# A Nanobody on a Deacetylase Surface: A Case Study in Recognition

## The Starting Design and Its Seat

The starting design was a nanobody of 116 residues, placed against a polysaccharide deacetylase of the PgdA/CDA1 family from Bacteroidota. Enzymes of this family remove acetyl groups from sugar polymers. The sequence used may be one domain of a longer protein.

Target sequence: MAYFRPPGWVKRIFPEFIWSFPEETDSVFLTFDDGPIPEITPWVLDQLDFYGAKATFFCLGKNVEMHPEVFQMIKDRGHSVGNHSYSHIKGWGTDSLDYVHDIDLAESLITTNLFRPPYGRIKPSQVHVLKERYKFILWDVLSRDYSWTLSGKGCAKNVLNVVRPGSIIVFHDSKKAEKNLRYALPIVLEGLKAKGYKMKDIRL

Starting binder sequence: EVQLVESGGGQVETGGSLRLSCQASGSLSSFDGIAWFRQRPGKEREFVATIFFGSGRTTYGSSVKGRFTISRDNAKSTVYLQMNSLKPEDTAVYYCYAVRGNRHSWGQGTQVTVSS

Computed backbone of the complex, before any changes:
């Protein structure tokens, strides 16, 4: 449930997708979706600083537009940023023009070559249009910090039980995930440090 | 449902100016932003300019920055694109695009032709 191994047919349809960094021997890649959010995102940044960790923040254009100072804090503290669309648009069931141009709006606010599809949902035709501008970053460890039925302790345990060298780990610096995030993230950071992992941002 | 109606397109000589209008149904303050995109012959639609209504920020594509200006008139529920120093490369159908939450709408487009 927390661990993702894409089926072979998904990899064949989407060869551009990065699910993990299997060549890594001692590093993991924390990622945060749906920010920046006042109070929540700065708290995440403080946690990362305490553990000497860097991460990648896949920001919504609408939040960057409303909170440019918090967005700048992410960059000033040495983290990477990525595009997560403007409105959190999903590719499935959405016209491809609407999809691509929502991403273009976010691009006008966020300078990056990293993109993560909201919900992990994008069509091959949309990938074809975007692949010249973006590296597509998915994941192999999902915390599920947004879940109503999973506790913060459960989120932390699921991450720490499945994480491996090169894992891309997803949390959400969002209001929906805040309760679980605030509980789980310190536990995960301490656990990753205790396991000897370096915590790096994604640079490609 | 949001409806967007573009107007102001036409034919102009190189170096000339045009002002496009995008009239929205309802108040502009109800949108996150309104943008212009264009589709040049044989090309994909590309970003031109955006005005965001929450922050008041404007952004521009690199090929039009310094020549085009996006603005608004709240009383008329209208967003404008002032296009100066036009080049043949600016020949395209120009589309108005609006975002409100996770809803998005397109206008029908207006043709701009820049002659040599």
């Amino acid at each position: 449930m927390a661990y993702f191994r894409p089926p072979g047919w998904v990899k064949r349809i989407f060869p551009e997708f990065i699910w993990s960094f299997p060549e890594e021997t001692d590093s993991v890649f924390l990622t945060f979706d749906d920010g920046p959010i006042p109070e929540i995102t700065p708290w995440v940044l403080d946690q990362l600083d305490f553990y000497g960790a860097k991460a990648t923040f896949f920001c919504l254009g609408k939040n960057v537009e409303m909170h440019p100072e918090v967005f700048q804090m992410i960059k000033d503290r040495g983290h990477s940023v990525g595009n997560h669309s403007y409105s959190h648009i999903k590719g499935w069931g959405t016209d491809s023009l609407d999809y691509v141009h929502d991403i273009d709006l976010a691009e006008s606010l966020i300078t990056t070559n990293l993109f993560r599809p909201p919900y992990g949902r994008i069509k091959p035709s949309q990938v074809h249009v975007l692949k010249e501008r973006y590296k597509f970053i998915l994941w192999d460890v999902l915390s599920r910090d947004y879940s109503w039925t999973l506790s913060g302790k459960g989120c932390a345990k699921n991450v720490l039980n499945v994480v491996r060298p090169g894992s891309i780990i997803v949390f959400h610096d969002s209001k929906k995930a805040e309760k679980n995030l605030r509980y789980a993230l310190p536990i995960v950071l301490e656990g990753l440090k205790a396991k000897g992992y370096k915590m790096k941002d994604i640079r490609l | 449902e949001v409806q967007l109606v573009e107007s102001g397109g036409g034919q102009v000589e190189t170096g000339g100016s045009l002002r496009l209008s995008c009239q929205a149904s309802g108040s502009l303050s109800s949108f996150d932003g309104i943008a212009w995109f264009r589709q040049r012959p044989g090309k994909e639609r590309e970003f031109v300019a955006t005005i965001f209504f929450g922050s008041g920020r404007t952004t521009y594509g690199s090929s039009v920055k310094g020549r085009f200006t996006i603005s608004r008139d709240n009383a008329k529920s209208t967003v404008y694109l002032q296009m100066n120093s036009l080049k043949p490369e600016d020949t395209a159908v120009y589309y108005c695009y609006a975002v409100r939450g996770n809803r998005h709408s397109w206008g029908q487009g207006t043709q701009v032709t820049v002659s040599s």

Residues are numbered sequentially along each chain, not by an antibody scheme. Nothing here was measured in a laboratory: the structures are computed, and each effect was called from how favorably a structure prediction model rated the interface.

In the starting model, the nanobody sat across target helices and a nearby loop. Its CDR2 carried much of the contact. Phe52 lay against the target's Glu65, Tyr86 and Leu109, Ser55 hydrogen-bonded to Glu65 through both backbone and side chain, Thr59 bonded to Ser108, and Thr50 met Leu105. From CDR1, Asp32 touched Tyr86. In CDR3, Val99 met Tyr86 and Leu105, His104 met Ile89 and Asp98, and Tyr97 lay on His101 while bonding to the backbone of Asp98. Framework residues Phe37, Arg45, Phe47 and Trp106 completed the edge, with Trp106 also bonding to Asp98. The surface was thus mixed, greasy in places and acidic in others.

## CDR1 and the Middle of CDR2

Trial 1 joined a CDR1 mutation to one in CDR2, D32E/G54F. Asp32 had rested on the target's Tyr86, while Gly54 made only slight contact with Glu65 and Met66. What was modeled in this case was D32E/G54F, and it appeared to leave predicted binding to the target essentially unaffected; the parent sequence was kept. Glu32 still met Tyr86, Phe54 now covered Met66, and Arg57 gained Leu109. Against that, Arg45 lost His101 and Tyr97 lost its bond to Asp98. The gains and losses may have offset each other.

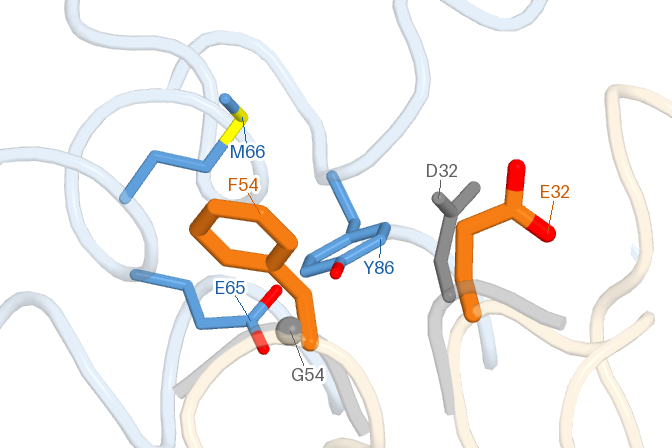
Close-up of G54F and D32E near target residues Glu65, Met66 and Tyr86, with the old side chains in gray, the new ones in orange and the target in blue. The close-ups each come from a single predicted structure, whose polar contacts are dashed; a bond that most other predictions lack is treated as absent in the text.

Trial 2 changed CDR1 alone, with A35I. Ala35 was a small residue just grazing the target's Leu105. Introduced into the binder, A35I gave a predicted affinity that was severely compromised, and the parent sequence stood. The model no longer placed the complex with confidence, so no new contacts could be read. Isoleucine is much bulkier than alanine, and there was probably little spare room at this position.

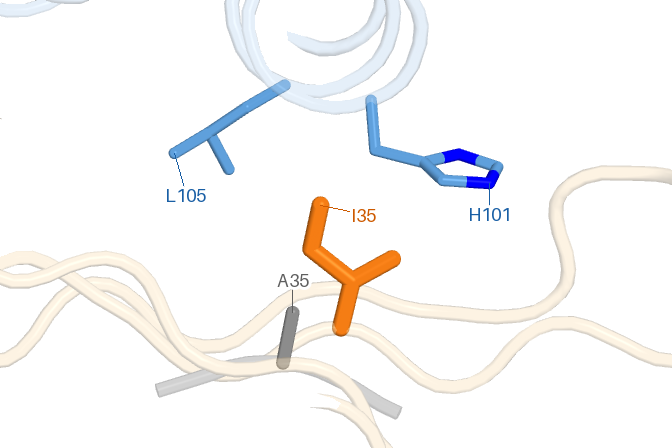
Close-up of A35I near target residues His101 and Leu105.

Trial 3 combined A35N with F52L. Ala35 again had its slight contact with Leu105, and Phe52 spanned Glu65, Tyr86 and Leu109. Predicted binding after A35N/F52L was far weaker, and neither mutation was carried forward. Here too the placement was unreliable. Asparagine is larger and more polar than alanine, and leucine lacks the aromatic ring of phenylalanine; either change could have contributed, and the pair does not separate them.

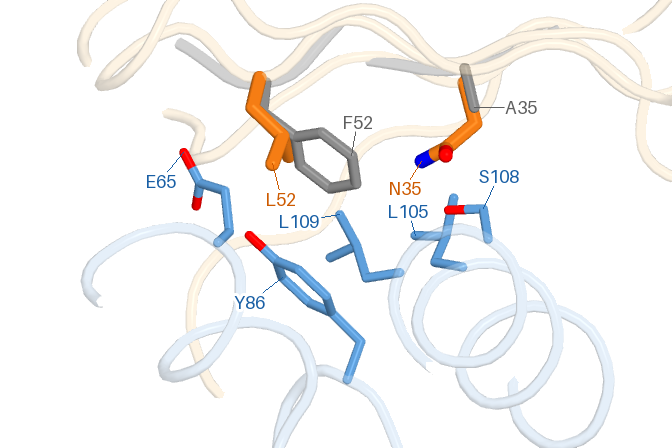
Close-up of F52L and A35N, laid onto the earlier design's pose, near target residues Glu65, Tyr86, Leu105, Ser108 and Leu109.

Trial 4 tested Phe52 by itself, with F52G. The parent residue's ring touched Glu65, Tyr86 and Leu109 on the target. Bearing the F52G substitution, the binder was predicted to bind the target much less strongly, so Phe52 stayed. No dependable arrangement emerged from the model. Glycine has no side chain, and the likely cause was the loss of the ring that had covered these three residues.

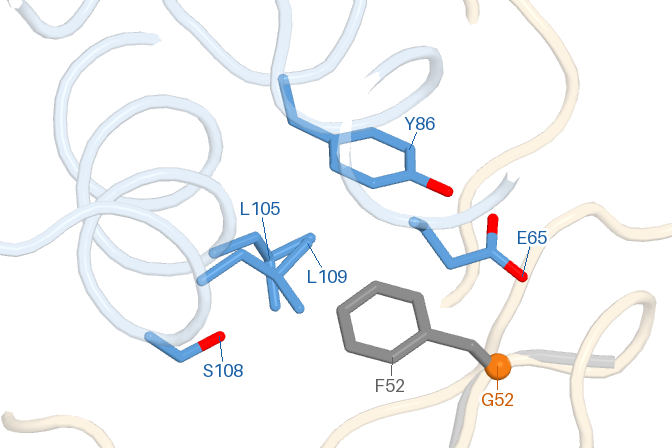
Close-up of F52G, laid onto the earlier design's pose, near target residues Glu65, Tyr86, Leu105, Ser108 and Leu109.

Trial 5 moved to Ser55 with S55T. The serine contacted Glu65 closely and bonded to it through both its backbone and its side chain. My read on S55T was probably no real difference in predicted affinity, and the parent sequence was unchanged. Threonine reproduced every one of those contacts. It keeps the hydroxyl group of serine, which probably explains the even result.

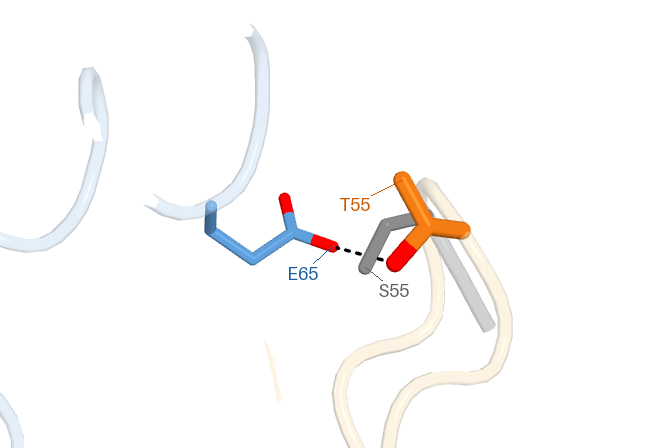
Close-up of S55T near target residue Glu65.

## The CDR2 Tip and Its Flank

Trial 6 altered two neighbors at once, G54N/S55F. Gly54 made only marginal contact with Glu65 and Met66, whereas Ser55 held its bonds to Glu65. What was modeled here was G54N/S55F, and it appeared to enhance predicted binding to the target; both mutations entered the new parent sequence. Asn54 and Phe55 now both met Met66, and Arg57 reached Leu109. The bonds from position 55 to Glu65 disappeared, as did the Tyr97 bond to Asp98 and the His104 contact with that residue. Added cover over Met66 may have outweighed these losses, but the pair leaves the credit undivided.

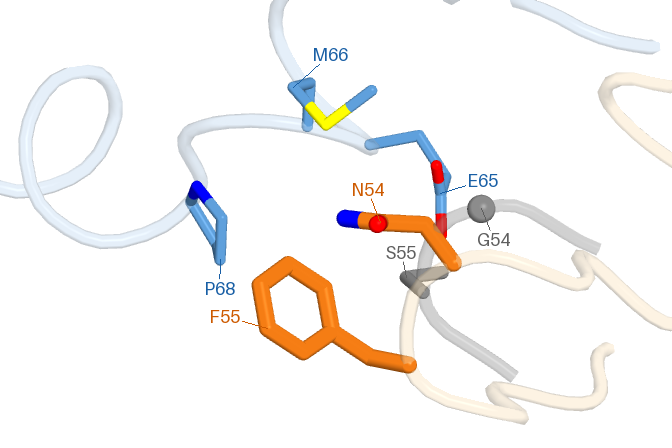
Close-up of S55F and G54N near target residues Glu65, Met66 and Pro68.

Trial 7 introduced R57A. In the new parent sequence, Arg57 lay against the target's Leu109. Introduced into the binder, R57A gave a predicted affinity that was badly compromised, and the arginine was retained. The model offered no trustworthy placement. Alanine removes both the length and the charge of arginine, but one contact with a leucine hardly accounts for so large a drop.

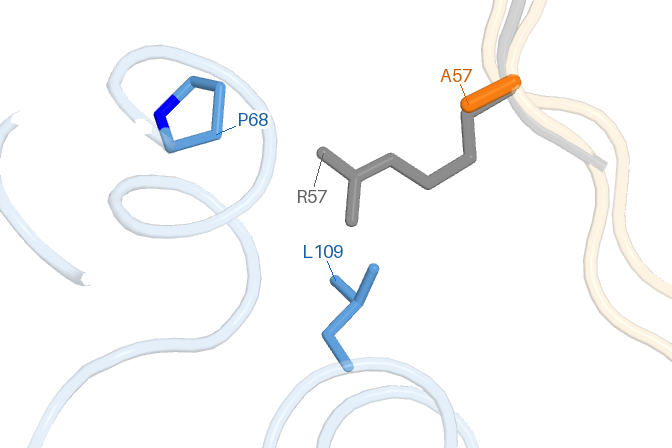
Close-up of R57A, laid onto the earlier design's pose, near target residues Pro68 and Leu109.

Trial 8 returned to the CDR2 center with F52Y. Phe52 still touched Glu65, Tyr86 and Leu109. Predicted binding after F52Y was much weaker, and the parent sequence remained. Its position on the target could not be fixed with confidence. Tyrosine keeps the ring and adds a hydroxyl, so the extra polar group was perhaps poorly accommodated where phenylalanine had fitted.

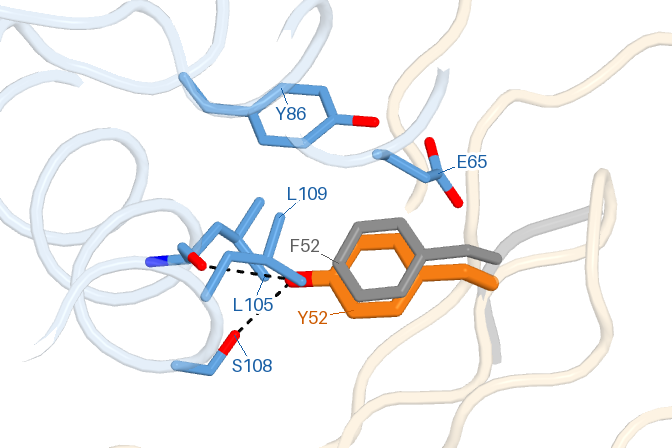
Close-up of F52Y near target residues Glu65, Tyr86, Leu105, Ser108 and Leu109.

Trial 9 paired D32S with R57F. Asp32 touched Tyr86, and Arg57 touched Leu109. Bearing the D32S/R57F substitutions, the binder was predicted to bind the target far less strongly, and both were set aside. The model gave no clear account of the new side chains' contacts. Each mutation removed a charge, and R57A had already been costly alone, but the share due to D32S is unknown.

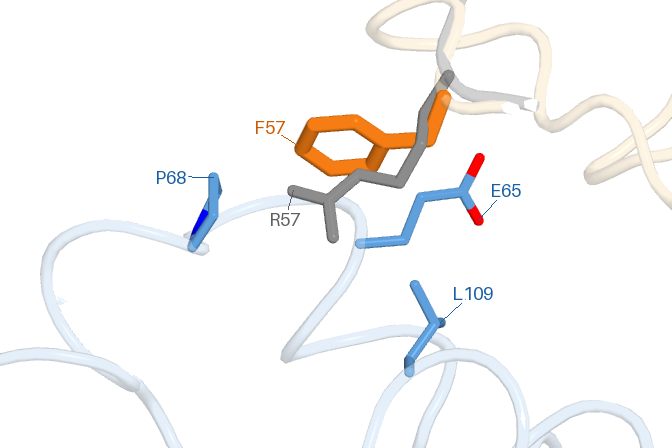
Close-up of R57F near target residues Glu65, Pro68 and Leu109.

## CDR3 and the Neighboring Loops

Trial 10 lengthened a CDR3 side chain with N102Q. Asn102 came only marginally near the target's Lys62 and Ser87. My read on N102Q was probably a gain in predicted affinity, and it joined the parent sequence. Gln102 lay against Ser87 and its side chain bonded to that residue's backbone. His104 regained Asp98, while Arg45 lost His101. Glutamine has the same amide group as asparagine on a longer chain, which plausibly gave it the reach.

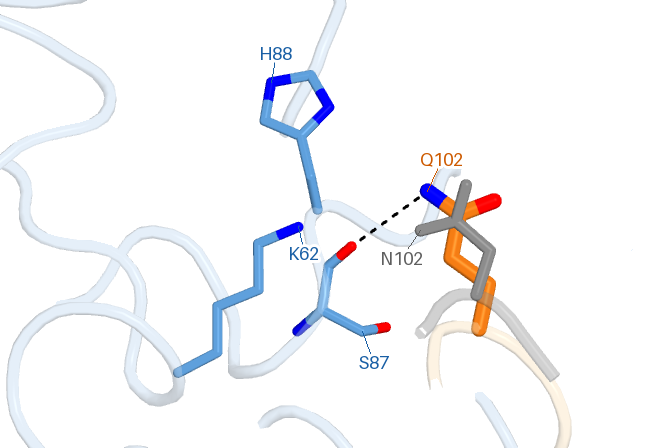
Close-up of N102Q near target residues Lys62, Ser87 and His88.

Trial 11 combined D32F with T50M. Asp32 met Tyr86 and Thr50 met Leu105. What was modeled in this case was D32F/T50M, and it appeared to impair predicted binding to the target severely; the parent sequence was kept. The resulting pose was too uncertain to interpret. Both replacements are larger and less polar than the originals, so crowding is possible, though the trial cannot say at which position.

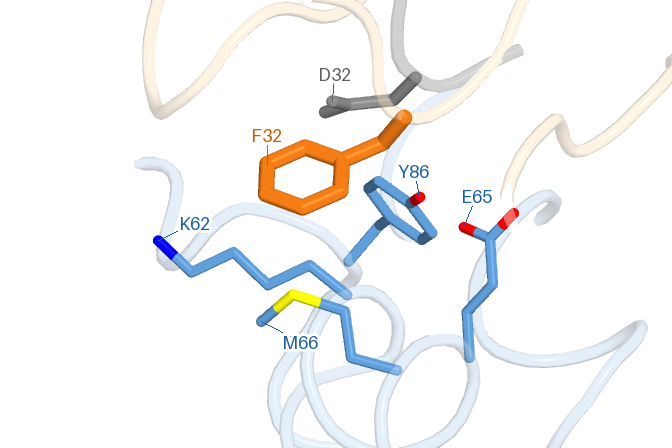
Close-up of D32F near target residues Lys62, Glu65, Met66 and Tyr86.

Trial 12 paired A35P with R57Y. Ala35 barely reached Leu105, and Arg57 rested on Leu109. Introduced into the binder, A35P/R57Y gave a predicted affinity that was greatly reduced, and neither change was adopted. No settled interface could be described. Proline restricts the backbone and tyrosine lacks arginine's positive charge; either may have mattered.

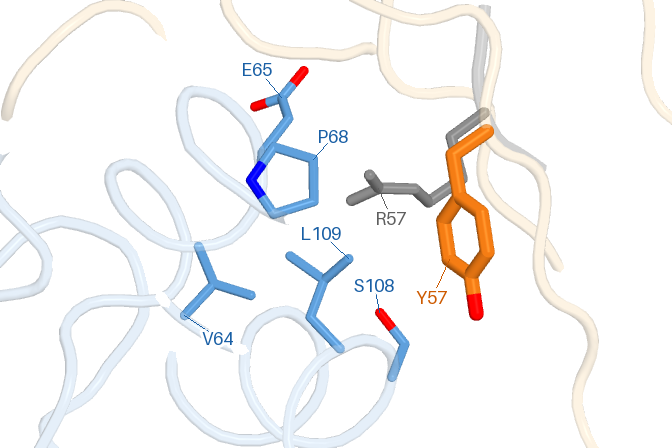
Close-up of R57Y near target residues Val64, Glu65, Pro68, Ser108 and Leu109.

Trial 13 changed two CDR3 residues, V99I/H104D. Val99 touched Tyr86 and Leu105, while His104 contacted Asp98 and Asp102 and hydrogen-bonded to the latter. Predicted binding after V99I/H104D was far weaker, and the parent sequence stood. The model lost a confident placement. Aspartate would bring negative charge toward two target aspartates, a likely source of repulsion, but the effect of V99I was not isolated.

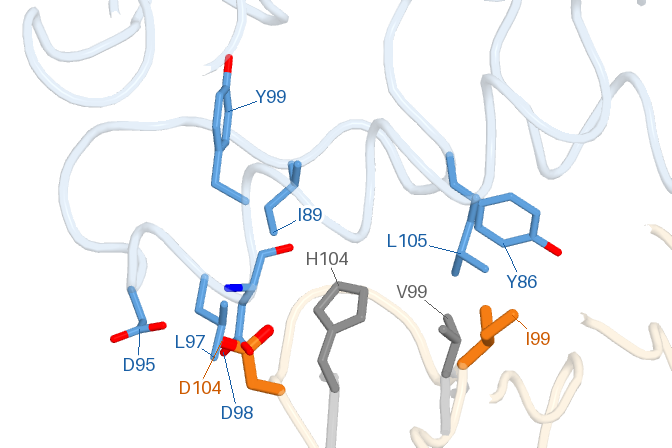
Close-up of H104D and V99I, laid onto the earlier design's pose, near target residues Tyr86, Ile89, Asp95, Leu97, Asp98, Tyr99 and Leu105.

Trial 14 joined F52S to R57N in CDR2. Phe52 covered Glu65, Tyr86 and Leu109, and Arg57 shared the contact with Leu109. Bearing the F52S/R57N substitutions, the binder was predicted to bind the target much less strongly, and both original residues remained. Once more, the new contacts were unreadable. Two small polar residues probably could not replace the aromatic ring and the long arginine.

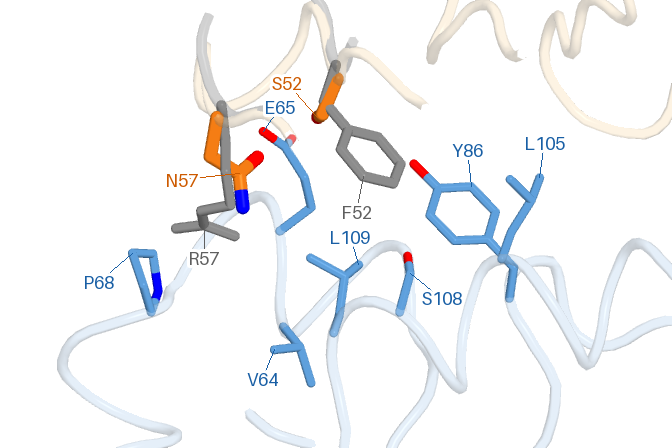
Close-up of F52S and R57N, laid onto the earlier design's pose, near target residues Val64, Glu65, Pro68, Tyr86, Leu105, Ser108 and Leu109.

## Between the CDR2 Tip and CDR3

Trial 15 examined position 54 alone, with N54G. Asn54 had contacted the target's Met66. My read on N54G was probably a loss in predicted affinity, plain rather than drastic, and asparagine stayed. Gly54 kept only a faint contact with Glu65. Without a side chain it could not cover Met66, the likely reason for the decline.

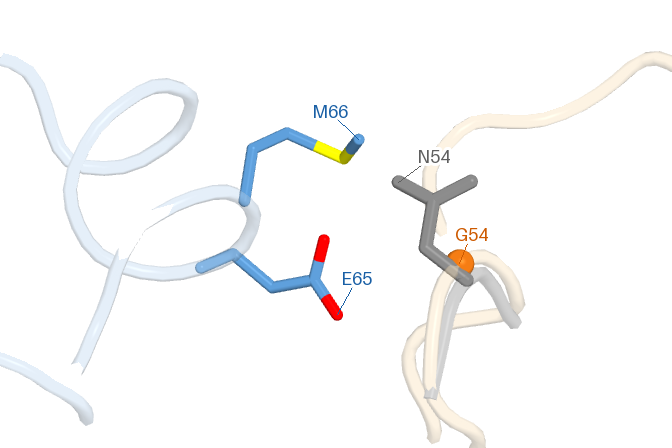
Close-up of N54G near target residues Glu65 and Met66.

Trial 16 combined D32W with H104Y. Asp32 touched Tyr86, and His104 met Asp98 and Asp102, with its bond to Asp102. What was modeled here was D32W/H104Y, and it appeared to impair predicted binding to the target heavily; the parent sequence was unchanged. The complex had no reliable pose. Both new residues are bulky aromatics, perhaps too large for their sites, but their effects cannot be separated.

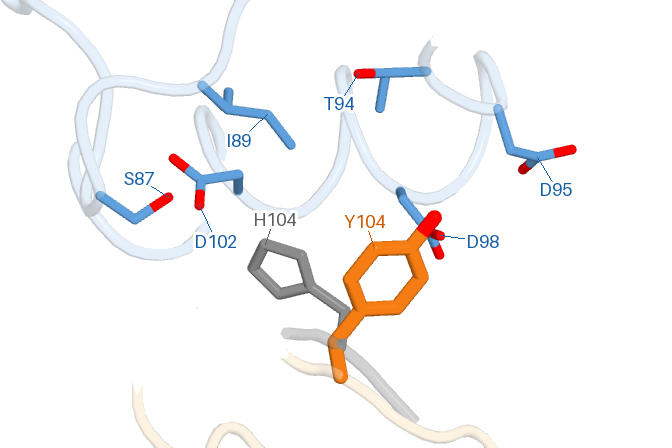
Close-up of H104Y, laid onto the earlier design's pose, near target residues Ser87, Ile89, Thr94, Asp95, Asp98 and Asp102.

Trial 17 paired F55S with Y97H. Phe55 covered Met66, and Tyr97 lay against His101 and Leu105. Introduced into the binder, F55S/Y97H gave a predicted affinity that was improved, and both changes were carried forward. Ser55 recovered its backbone and side-chain bonds to Glu65, while His97 only grazed Leu105 and Arg57 lost Leu109. The restored polar contacts with Glu65 may have helped; what Y97H contributed is unclear, since its own contacts shrank.

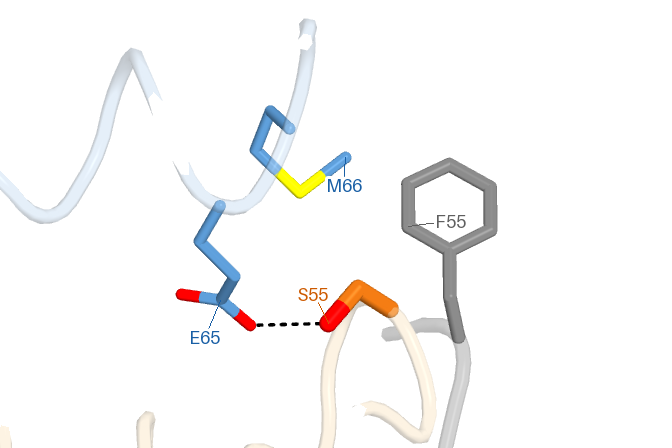
Close-up of F55S near target residues Glu65 and Met66.

Trial 18 changed S55Y/Q102S. Ser55 held its bonds to Glu65, and Gln102 touched Ser87 while its side chain bonded to the backbone of Ser87 and His88. Predicted binding after S55Y/Q102S was weaker, and neither mutation was kept. Tyr55 moved to Pro68, and Ser102 scarcely met Ser87. Asp32 gained a bond to Tyr86 and Arg57 regained Leu109, evidently without full compensation. The shorter serine probably could not replace glutamine's contacts, although S55Y may also have contributed.

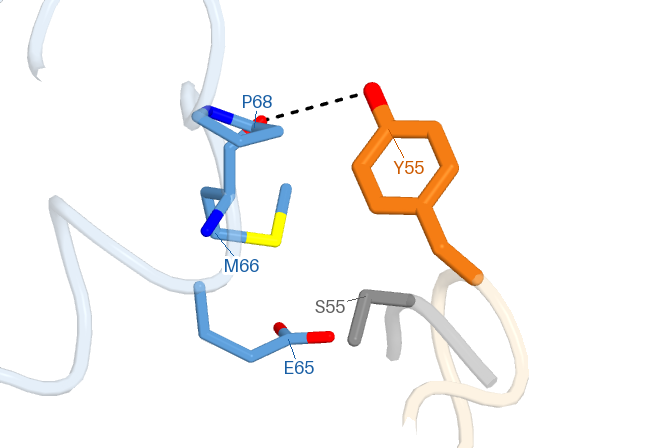
Close-up of S55Y near target residues Glu65, Met66 and Pro68.

## The Finished Interface

The overall best was the parent sequence that emerged from trial 17. It differed from the starting design by G54N, Y97H and N102Q, with Ser55 back in its original place. Its predicted binding was far stronger than the start's, though the model's confidence in the interface was only moderate.

Final binder sequence: EVQLVESGGGQVETGGSLRLSCQASGSLSSFDGIAWFRQRPGKEREFVATIFFNSGRTTYGSSVKGRFTISRDNAKSTVYLQMNSLKPEDTAVYYCHAVRGQRHSWGQGTQVTVSS

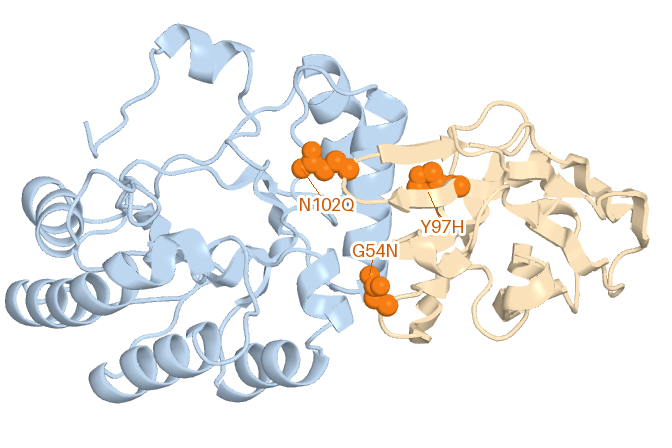
The whole final complex, with the target in pale blue, the binder in pale orange and the side chains that differ from the start as orange spheres.

## What This Target Wants from a Binder

The predictions favored an aromatic, unadorned phenylalanine at position 52, set against the target's Glu65, Tyr86 and Leu109. Glycine and tyrosine each failed there alone, and leucine and serine failed in combinations. Position 35 favored small alanine: isoleucine was costly by itself, and asparagine and proline fared no better in pairs. Arg57 was also best left alone, even though its contact with Leu109 came and went and does not explain its importance.

At the CDR2 tip, asparagine at position 54 was favored over glycine, probably because it covered Met66. Position 55 suited a small hydroxyl residue that bonds to Glu65; serine and threonine were equivalent. Phenylalanine there arrived in one improved pair and left in another, so its own value remains open, as does that of tyrosine.

In CDR3, a long amide side chain at position 102 was favored for reaching the loop at Ser87 and His88. Histidine at 104 suited the acidic pair Asp98 and Asp102, and aspartate there looks unwise, though its trial also changed Val99. Histidine at 97 belongs to the best design without having been tested alone. At position 32, aspartate or glutamate was tolerated, while serine, phenylalanine and tryptophan appeared only in failed pairs. Thr50 is similarly best kept until tested separately.

In short, the predictions favored a snug aromatic center, small residues where space seemed scarce, and polar side chains long enough to reach their partners. They disfavored added bulk at position 35 and lost side chains at 52, 54 and 57.